Student: How does the starting minibinder sit on its target, a bacterial DUF1016 domain-containing protein?

Target: MKDLQNTQLLQNISSLLDNARKKVAVAVNQTIVLSYYEIGRMIVEDEQNGENRAEYGKAVLKDLSLHLTEKFYEIENRILLTF

Starting design: EELRERFKKYLKELVDDDEDTAIDEFIALLLALMVAISAQFLPPEEAEKNMKKWAEFLLEMKDEMKKEGANSAREAGEFFMREDVREKMLKLVQ

The predicted pose of the binder on its target:
Amino acid sequence: MKDLQNTQLLQNISSLLDNARKKVAVAVNQTIVLSYYEIGRMIVEDEQNGENRAEYGKAVLKDLSLHLTEKFYEIENRILLTF
Amino acid sequence: EELRERFKKYLKELVDDDEDTAIDEFIALLLALMVAISAQFLPPEEAEKNMKKWAEFLLEMKDEMKKEGANSAREAGEFFMREDVREKMLKLVQ
């Protein structure tokens, strides 16, 4: 009975942790949905305030994506150094 | 390491090497943002699953934007403001 009860407790705690992980993943993805819409809106509004040029918008997007890509590599490197 | 190589793979698939278009750059920006958020807040295995899911979605959206003749940053932004695109994104949340 002790072994069976311990197994059930471990299963219940594991399920609680799985649900917590799912809630975090949902929150991350909800943030992504909002961010994708807001980025679209910001790009549209930025081009309305300035002269709409394909080359201008492309250059701005390229600079932003390079900056975020460098942040991703920086985060990954920090994780590796910690471990 | 593994996440970095996966990010490079998705970026290469989503951005045409011989075409530097506003659509490609918009998609690259969205990929980079999703990867950064996922890597920061999710364990590596979950981040990898999330990256695959969103990269496949972004490829589909790139193809749809090209079929509709979108070719500017404004048109890409307007595309991602559409309600039907938002509905597709909401299906990825779970």

Tutor: The binder's second helix lies along a largely hydrophobic surface running from target Val28 and Ile32 past Tyr36 to Leu61, Leu68 and Phe72. Its first helix meets target Phe72 and Glu76, while its later helices cover the stretch from target Val26 to Gln48. These structures, and the effect of every change, are inferred from a prediction model rather than measured.

Student: What does Glu25→Asp/Leu42→Tyr do to the binder?

Tutor: Glu25 rests against target Lys58, Leu61 and Lys62, and loop residue Leu42 against target Val24, Ala25 and Val28. The pair is predicted to impair binding severely, leaving no reliable placement. Aspartate may be too short or tyrosine too bulky, but their effects cannot be separated.

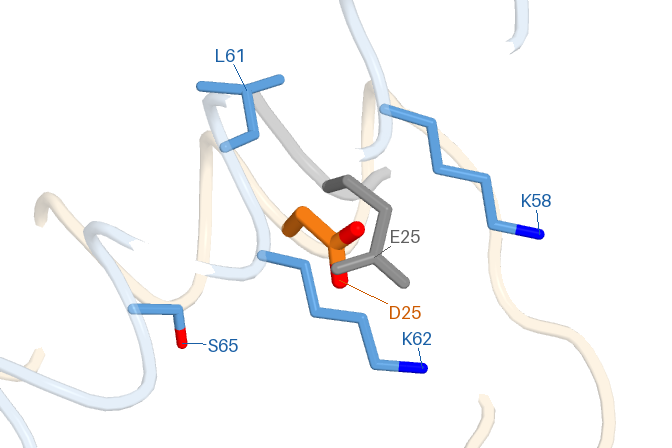
Glu25→Asp near target Lys58, Leu61 and Lys62, with the old side chain gray, the new one orange and target residues blue. Here and below, any dashes link polar atoms that lie close in one sampled model; the text counts only contacts that most of the models share.

Student: And Thr21→Gln/Gly77→His?

Tutor: Thr21, in a loop, grazes target Lys58; Gly77, in the fourth helix, grazes target Gly40 and Val44. This variant ranks far worse, and its position is uncertain. Histidine may not fit where two glycines let the helices approach closely, though glutamine could also contribute.

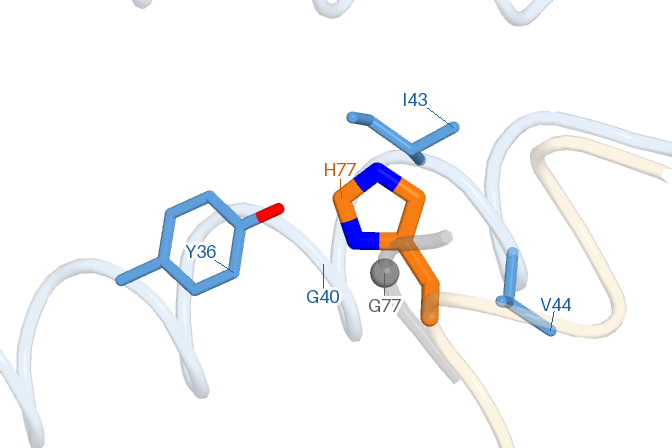
Gly77→His with target Tyr36, Gly40, Ile43 and Val44.

Student: What about aromatics in the second helix, Leu29→Trp/Leu31→Phe?

Tutor: Leu29 lies against target Leu64 and Ser65, while Leu31 only brushes target Tyr36. The variant is less likely to bind, by the model, which cannot place it confidently. Either ring could crowd its surroundings.

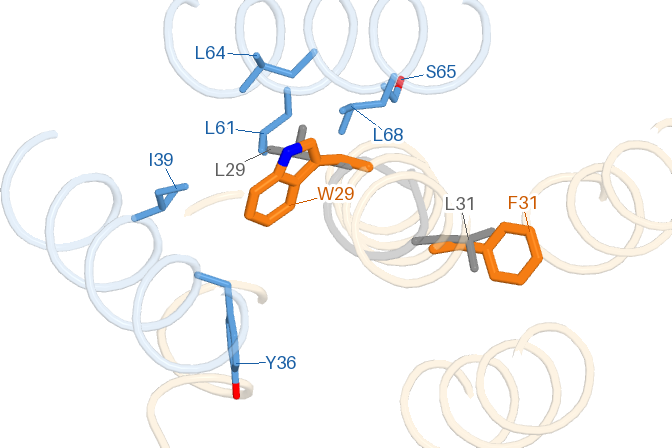
Leu29→Trp/Leu31→Phe with target Tyr36, Leu64, Ser65 and Leu68.

Student: Suppose Leu29→Tyr comes alone.

Tutor: It replaces that same leucine beside target Leu64 and Ser65, and is computed to be unfavorable. Again no dependable arrangement emerges. Together with the tryptophan variant, this suggests the site accommodates large rings poorly.

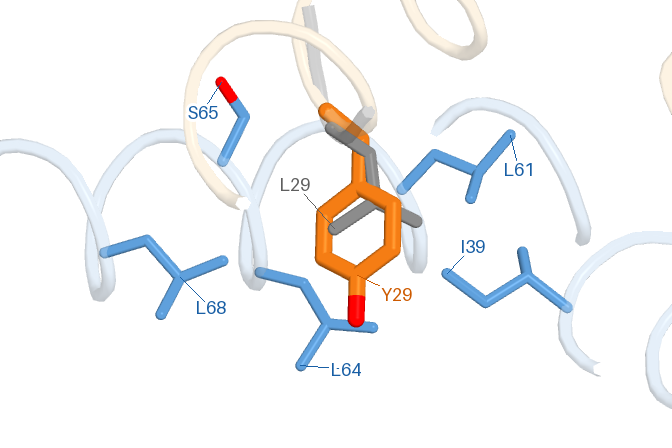
Leu29→Tyr with target Leu61, Leu64, Ser65 and Leu68.

Student: How does Val35→Ser/Ile37→Leu fare?

Tutor: In the second helix, Val35 touches target Phe72 and Ile37 touches target Ile32. The pair is predicted to improve binding and becomes the current lead. Ser35 keeps its contact, while Leu37 lightly meets target Val28, Thr31 and Ile32. Binder Leu29 gains target Leu68 and binder Ala36 gains target Phe72, although binder Leu33 loses target Tyr36. Removing two beta-branched side chains may let the helix settle more comfortably, but neither change can be credited alone.

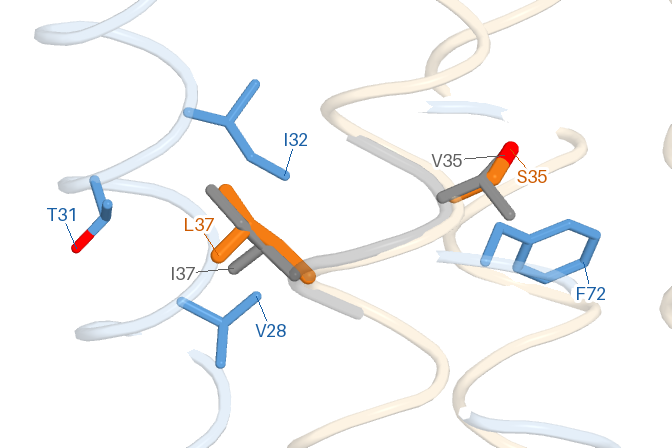
Val35→Ser/Ile37→Leu with target Val28, Thr31, Ile32 and Phe72.

Student: Building on that, what happens with Trp54→Glu/Met81→Ala?

Tutor: Trp54, in the third helix, hydrogen-bonds to target Asn29 and covers Ile32, Val33 and Tyr36. Met81, in the fourth, spans target Tyr37, Gly40, Arg41 and Val44. The variant ranks worse than the current lead. Glu54 hydrogen-bonds to target Tyr36, and Ala81 just reaches target Tyr37. The new bond probably cannot repay so much lost nonpolar packing.

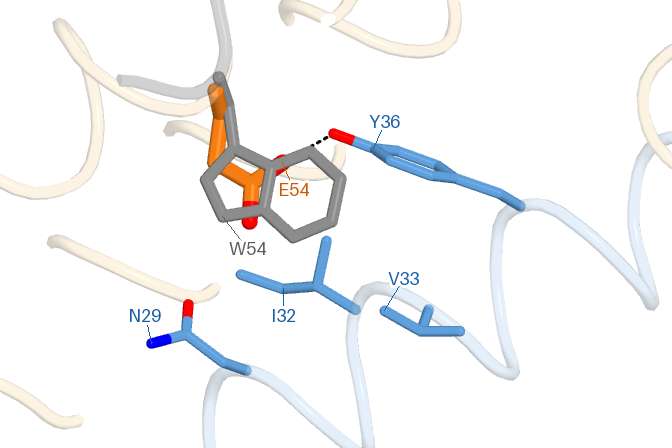
Trp54→Glu with target Asn29, Ile32, Val33 and Tyr36.

Student: What of Ala22→Val?

Tutor: Ala22, early in the second helix, sits against target Lys58. Valine is predicted to be beneficial, so it joins the current lead. It meets the same lysine, perhaps covering more of its hydrocarbon stem. The contacts explain little, since the only other difference is that binder Phe26 loses target Ile39.

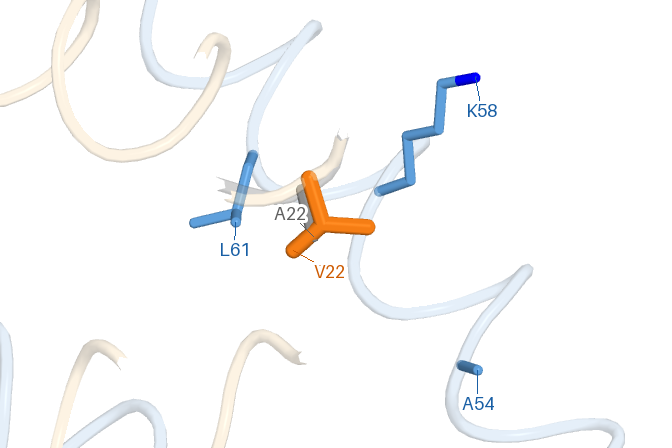
Ala22→Val with target Ala54, Lys58 and Leu61.

Student: And Ala73→Lys, in the fourth helix?

Tutor: Ala73 lies against target Gly57. Lysine is computed to be strongly unfavorable. It forms salt bridges with target Asp46 and Glu47 and touches Ile43, Gly57 and Leu61, but binder Leu3, Leu33 and Val93 lose contacts with target Phe72, Leu68 and Val26, respectively. Fitting the long side chain may shift the whole binder, at a cost the salt bridges do not offset.

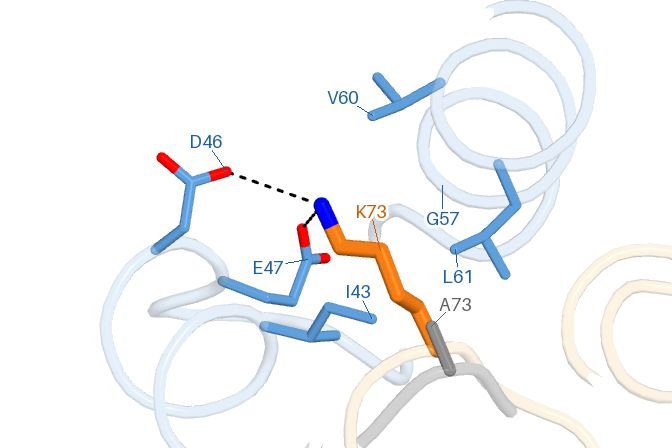
Ala73→Lys with target Ile43, Asp46, Glu47, Gly57 and Leu61.

Student: Phe7→Tyr adds just a hydroxyl. What follows?

Tutor: Phe7, in the first helix, contacts target Thr69 and Phe72. With tyrosine the design is less likely to bind, by the model. The ring keeps target Thr69 but loses Phe72, suggesting that the hydroxyl disturbs a useful aromatic pairing.

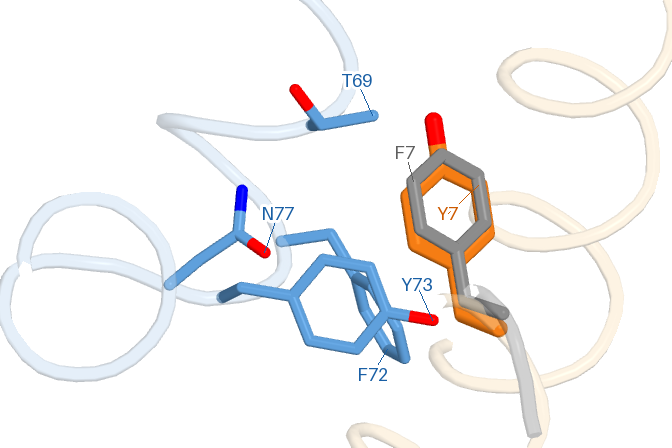
Phe7→Tyr with target Thr69, Phe72, Tyr73 and Asn77.

Student: How about Leu42→Phe?

Tutor: This loop leucine nestles against target Val24, Ala25 and Val28. Phenylalanine is predicted to be highly deleterious, and the binder has no well-defined placement. As with the earlier tyrosine, a rigid ring may fit these small side chains badly.

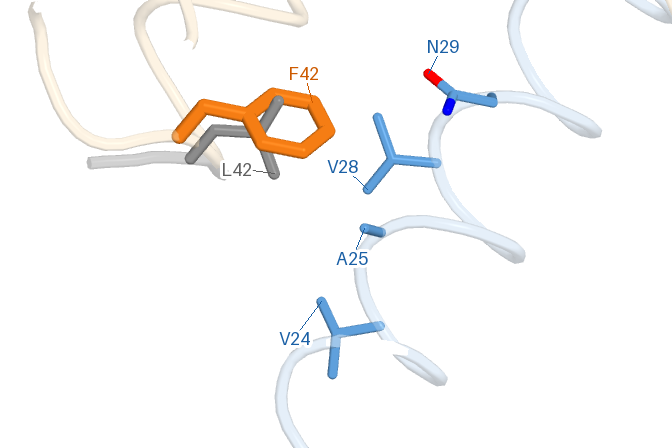
Leu42→Phe with target Val24, Ala25, Val28 and Asn29.

Student: What does Leu30→Ile/Gly77→Thr give?

Tutor: Leu30, in the second helix, contacts target Tyr36 and Ile39, with a backbone hydrogen bond to that tyrosine. Gly77 skims target Gly40 and Val44. The pair ranks much worse, with no trustworthy complex. Both changes put a branch next to the backbone, where space may be tight; either could be responsible.

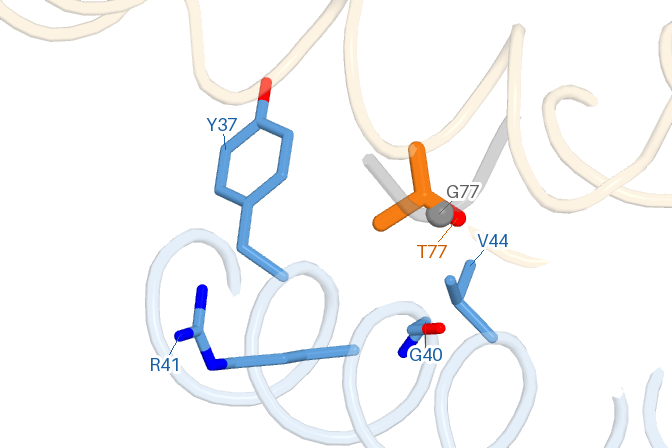
Gly77→Thr with target Tyr37, Gly40, Arg41 and Val44.

Student: And Val22→Ile?

Tutor: Val22 leans on target Lys58. Isoleucine is predicted to be neutral, so valine stays. Ile22 also reaches target Ala54, Gly57 and Leu61, and binder Met51 gains target Phe72. The position seems to have room to spare, yet the extra contact brings no computed gain.

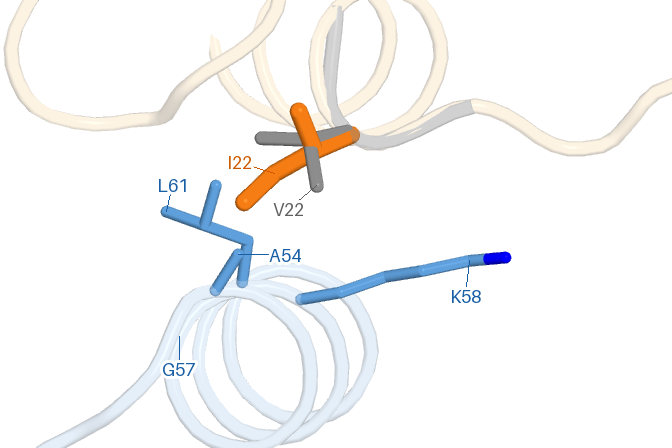
Val22→Ile with target Ala54, Gly57, Lys58 and Leu61.

Student: What about Ser38→Ala?

Tutor: Ser38, late in the second helix, has only glancing contact with target Val28 and Ile32. Alanine is predicted to impair binding greatly, and the model loses confidence in the arrangement. Such faint contacts do not explain this; the hydroxyl might support the binder's own shape.

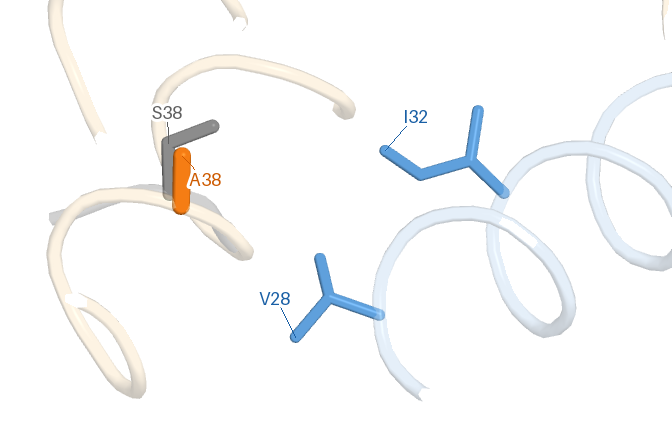
Ser38→Ala with target Val28 and Ile32.

Student: How does Leu3→Tyr/Trp54→Ile compare?

Tutor: Leu3, in the first helix, touches target Phe72 and makes a backbone hydrogen bond with Glu76. Trp54 bonds to target Asn29 and covers Ile32, Val33 and Tyr36. The variant is far less likely to bind, by the model. Neither replacement holds a steady target contact, and binder Phe7 and Leu30 lose contacts too, while binder Arg86 and Leu90 gain target Val33. Both variants lacking Trp54 suggest its broad ring matters, though neither isolates it.

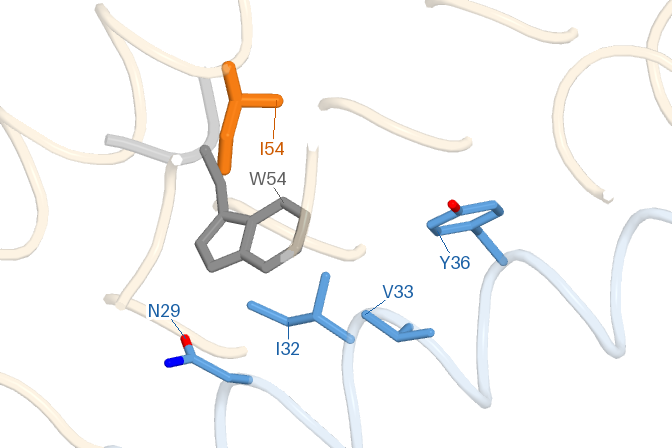
Trp54→Ile with target Asn29, Ile32, Val33 and Tyr36.

Student: And Leu58→Phe, in the binder's third helix?

Tutor: Leu58 presses on target Tyr36. The change is computed to be very unfavorable, with no convincing placement. Binder Leu30, Trp54 and Phe80 already surround that tyrosine, so another ring may overcrowd it.

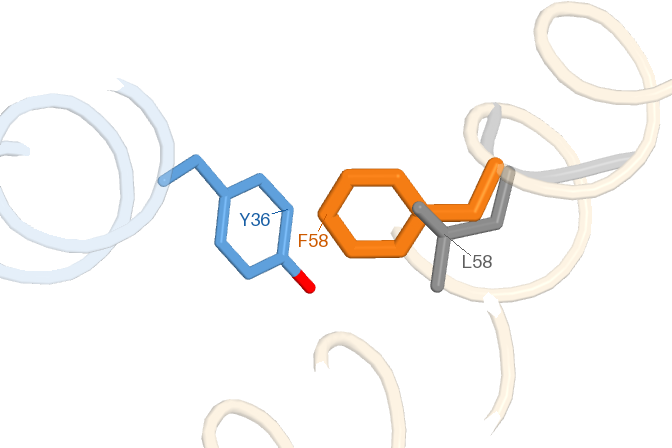
Leu58→Phe beside target Tyr36, with the variant laid onto the earlier design's pose.

Student: What comes of Phe7→Ala/Leu29→Val?

Tutor: Phe7 meets target Thr69 and Phe72; Leu29 meets target Leu64, Ser65 and Leu68. Shrinking both is predicted to be deleterious. Ala7 merely brushes target Tyr73, and Val29 trades target Leu68 for Leu61. Binder Glu1 and Leu3 also lose their backbone bonds with target Glu76. The first helix appears to loosen, though the shorter valine may share the blame.

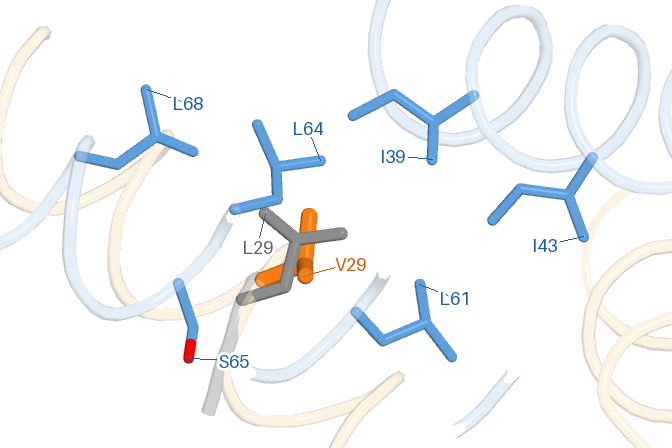
Leu29→Val with target Leu61, Leu64, Ser65 and Leu68.

Student: What does Ala36→Ile do?

Tutor: Binder Ala36, in the second helix, touches target Phe72. Isoleucine ranks better and is carried into the current lead. It contacts target Leu68, Lys71, Phe72 and Ile75, probably filling a hydrophobic space that alanine leaves open. Binder Glu25 gains a hydrogen bond to target Ser65 and binder Ala73 meets target Tyr56, while binder Leu3 loses target Phe72.

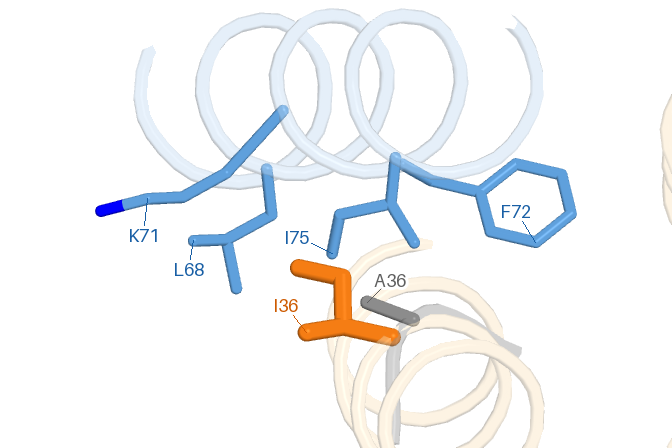
Ala36→Ile with target Leu68, Lys71, Phe72 and Ile75.

Student: And Leu30→Val?

Tutor: Leu30 still sits against target Tyr36 and Ile39, its backbone bonded to the tyrosine. Valine is predicted to impair binding sharply. It keeps no steady target contact, and both the binder's Asp20 salt bridge to target Lys62 and its Glu25 bond to target Ser65 disappear. Taken with the isoleucine variant, this suggests the site needs leucine's shape, with its branch farther from the backbone.

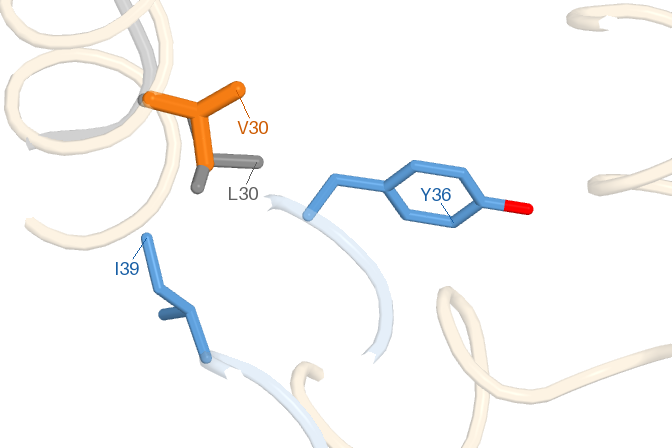
Leu30→Val with target Tyr36 and Ile39.

Student: How about Val15→Lys/Met34→Ser?

Tutor: Val15, in a loop, has no persistent target contact, while Met34, in the second helix, lies on target Ile32 and Tyr36. The pair ranks about level with the current lead and is not kept. Lys15 remains uninvolved; Ser34 retains both neighbors and hydrogen-bonds to target Tyr36. That bond may compensate for the smaller side chain.

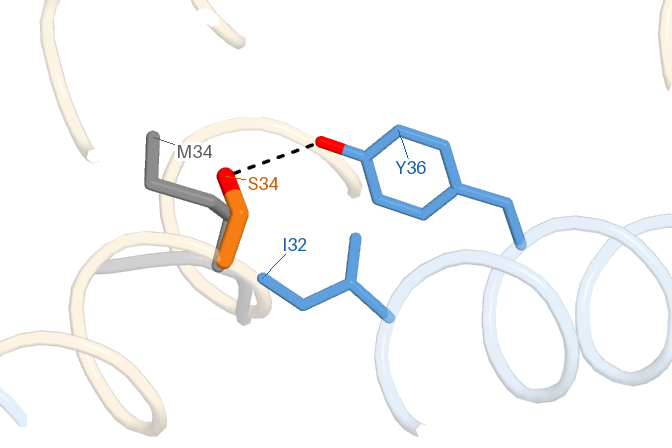
Met34→Ser with target Ile32 and Tyr36.

Student: Which design is best overall?

Tutor: The one carrying Ala22→Val/Val35→Ser/Ala36→Ile/Ile37→Leu, all in the second helix. It ranks far better than the start, and its interface is confidently predicted.

Final design: EELRERFKKYLKELVDDDEDTVIDEFIALLLALMSILSAQFLPPEEAEKNMKKWAEFLLEMKDEMKKEGANSAREAGEFFMREDVREKMLKLVQ

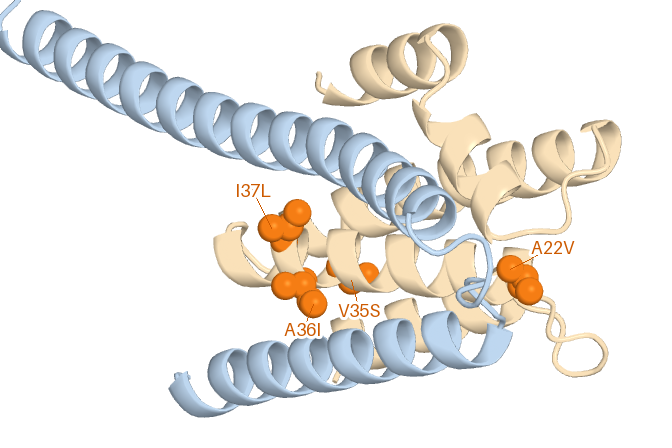
The whole final complex, with the target pale blue, the binder pale orange and side chains that differ from the start as orange spheres.

Student: So what does this target want from a binder?

Tutor: The predictions favor closely fitted nonpolar side chains. On the binder, that means leucine at 29 against target Leu64 and Leu68, at 30 and 58 around target Tyr36, and at 42 beside target Val28. Isoleucine at 36 and phenylalanine at 7 suit the patch around target Phe72, and valine or isoleucine at 22 suits target Lys58. Binder Ser35 and Leu37 are favored as a pair. Binder Trp54, Met81, Gly77 and Glu25 look worth keeping, though each changes only alongside another residue, and binder Ser38 matters for unclear reasons.

The predictions argue against large rings at binder positions 29, 42 and 58, beta-branching at 30, tyrosine at 7 and lysine at 73. Added contacts, even salt bridges, appear useful only when the surrounding packing survives.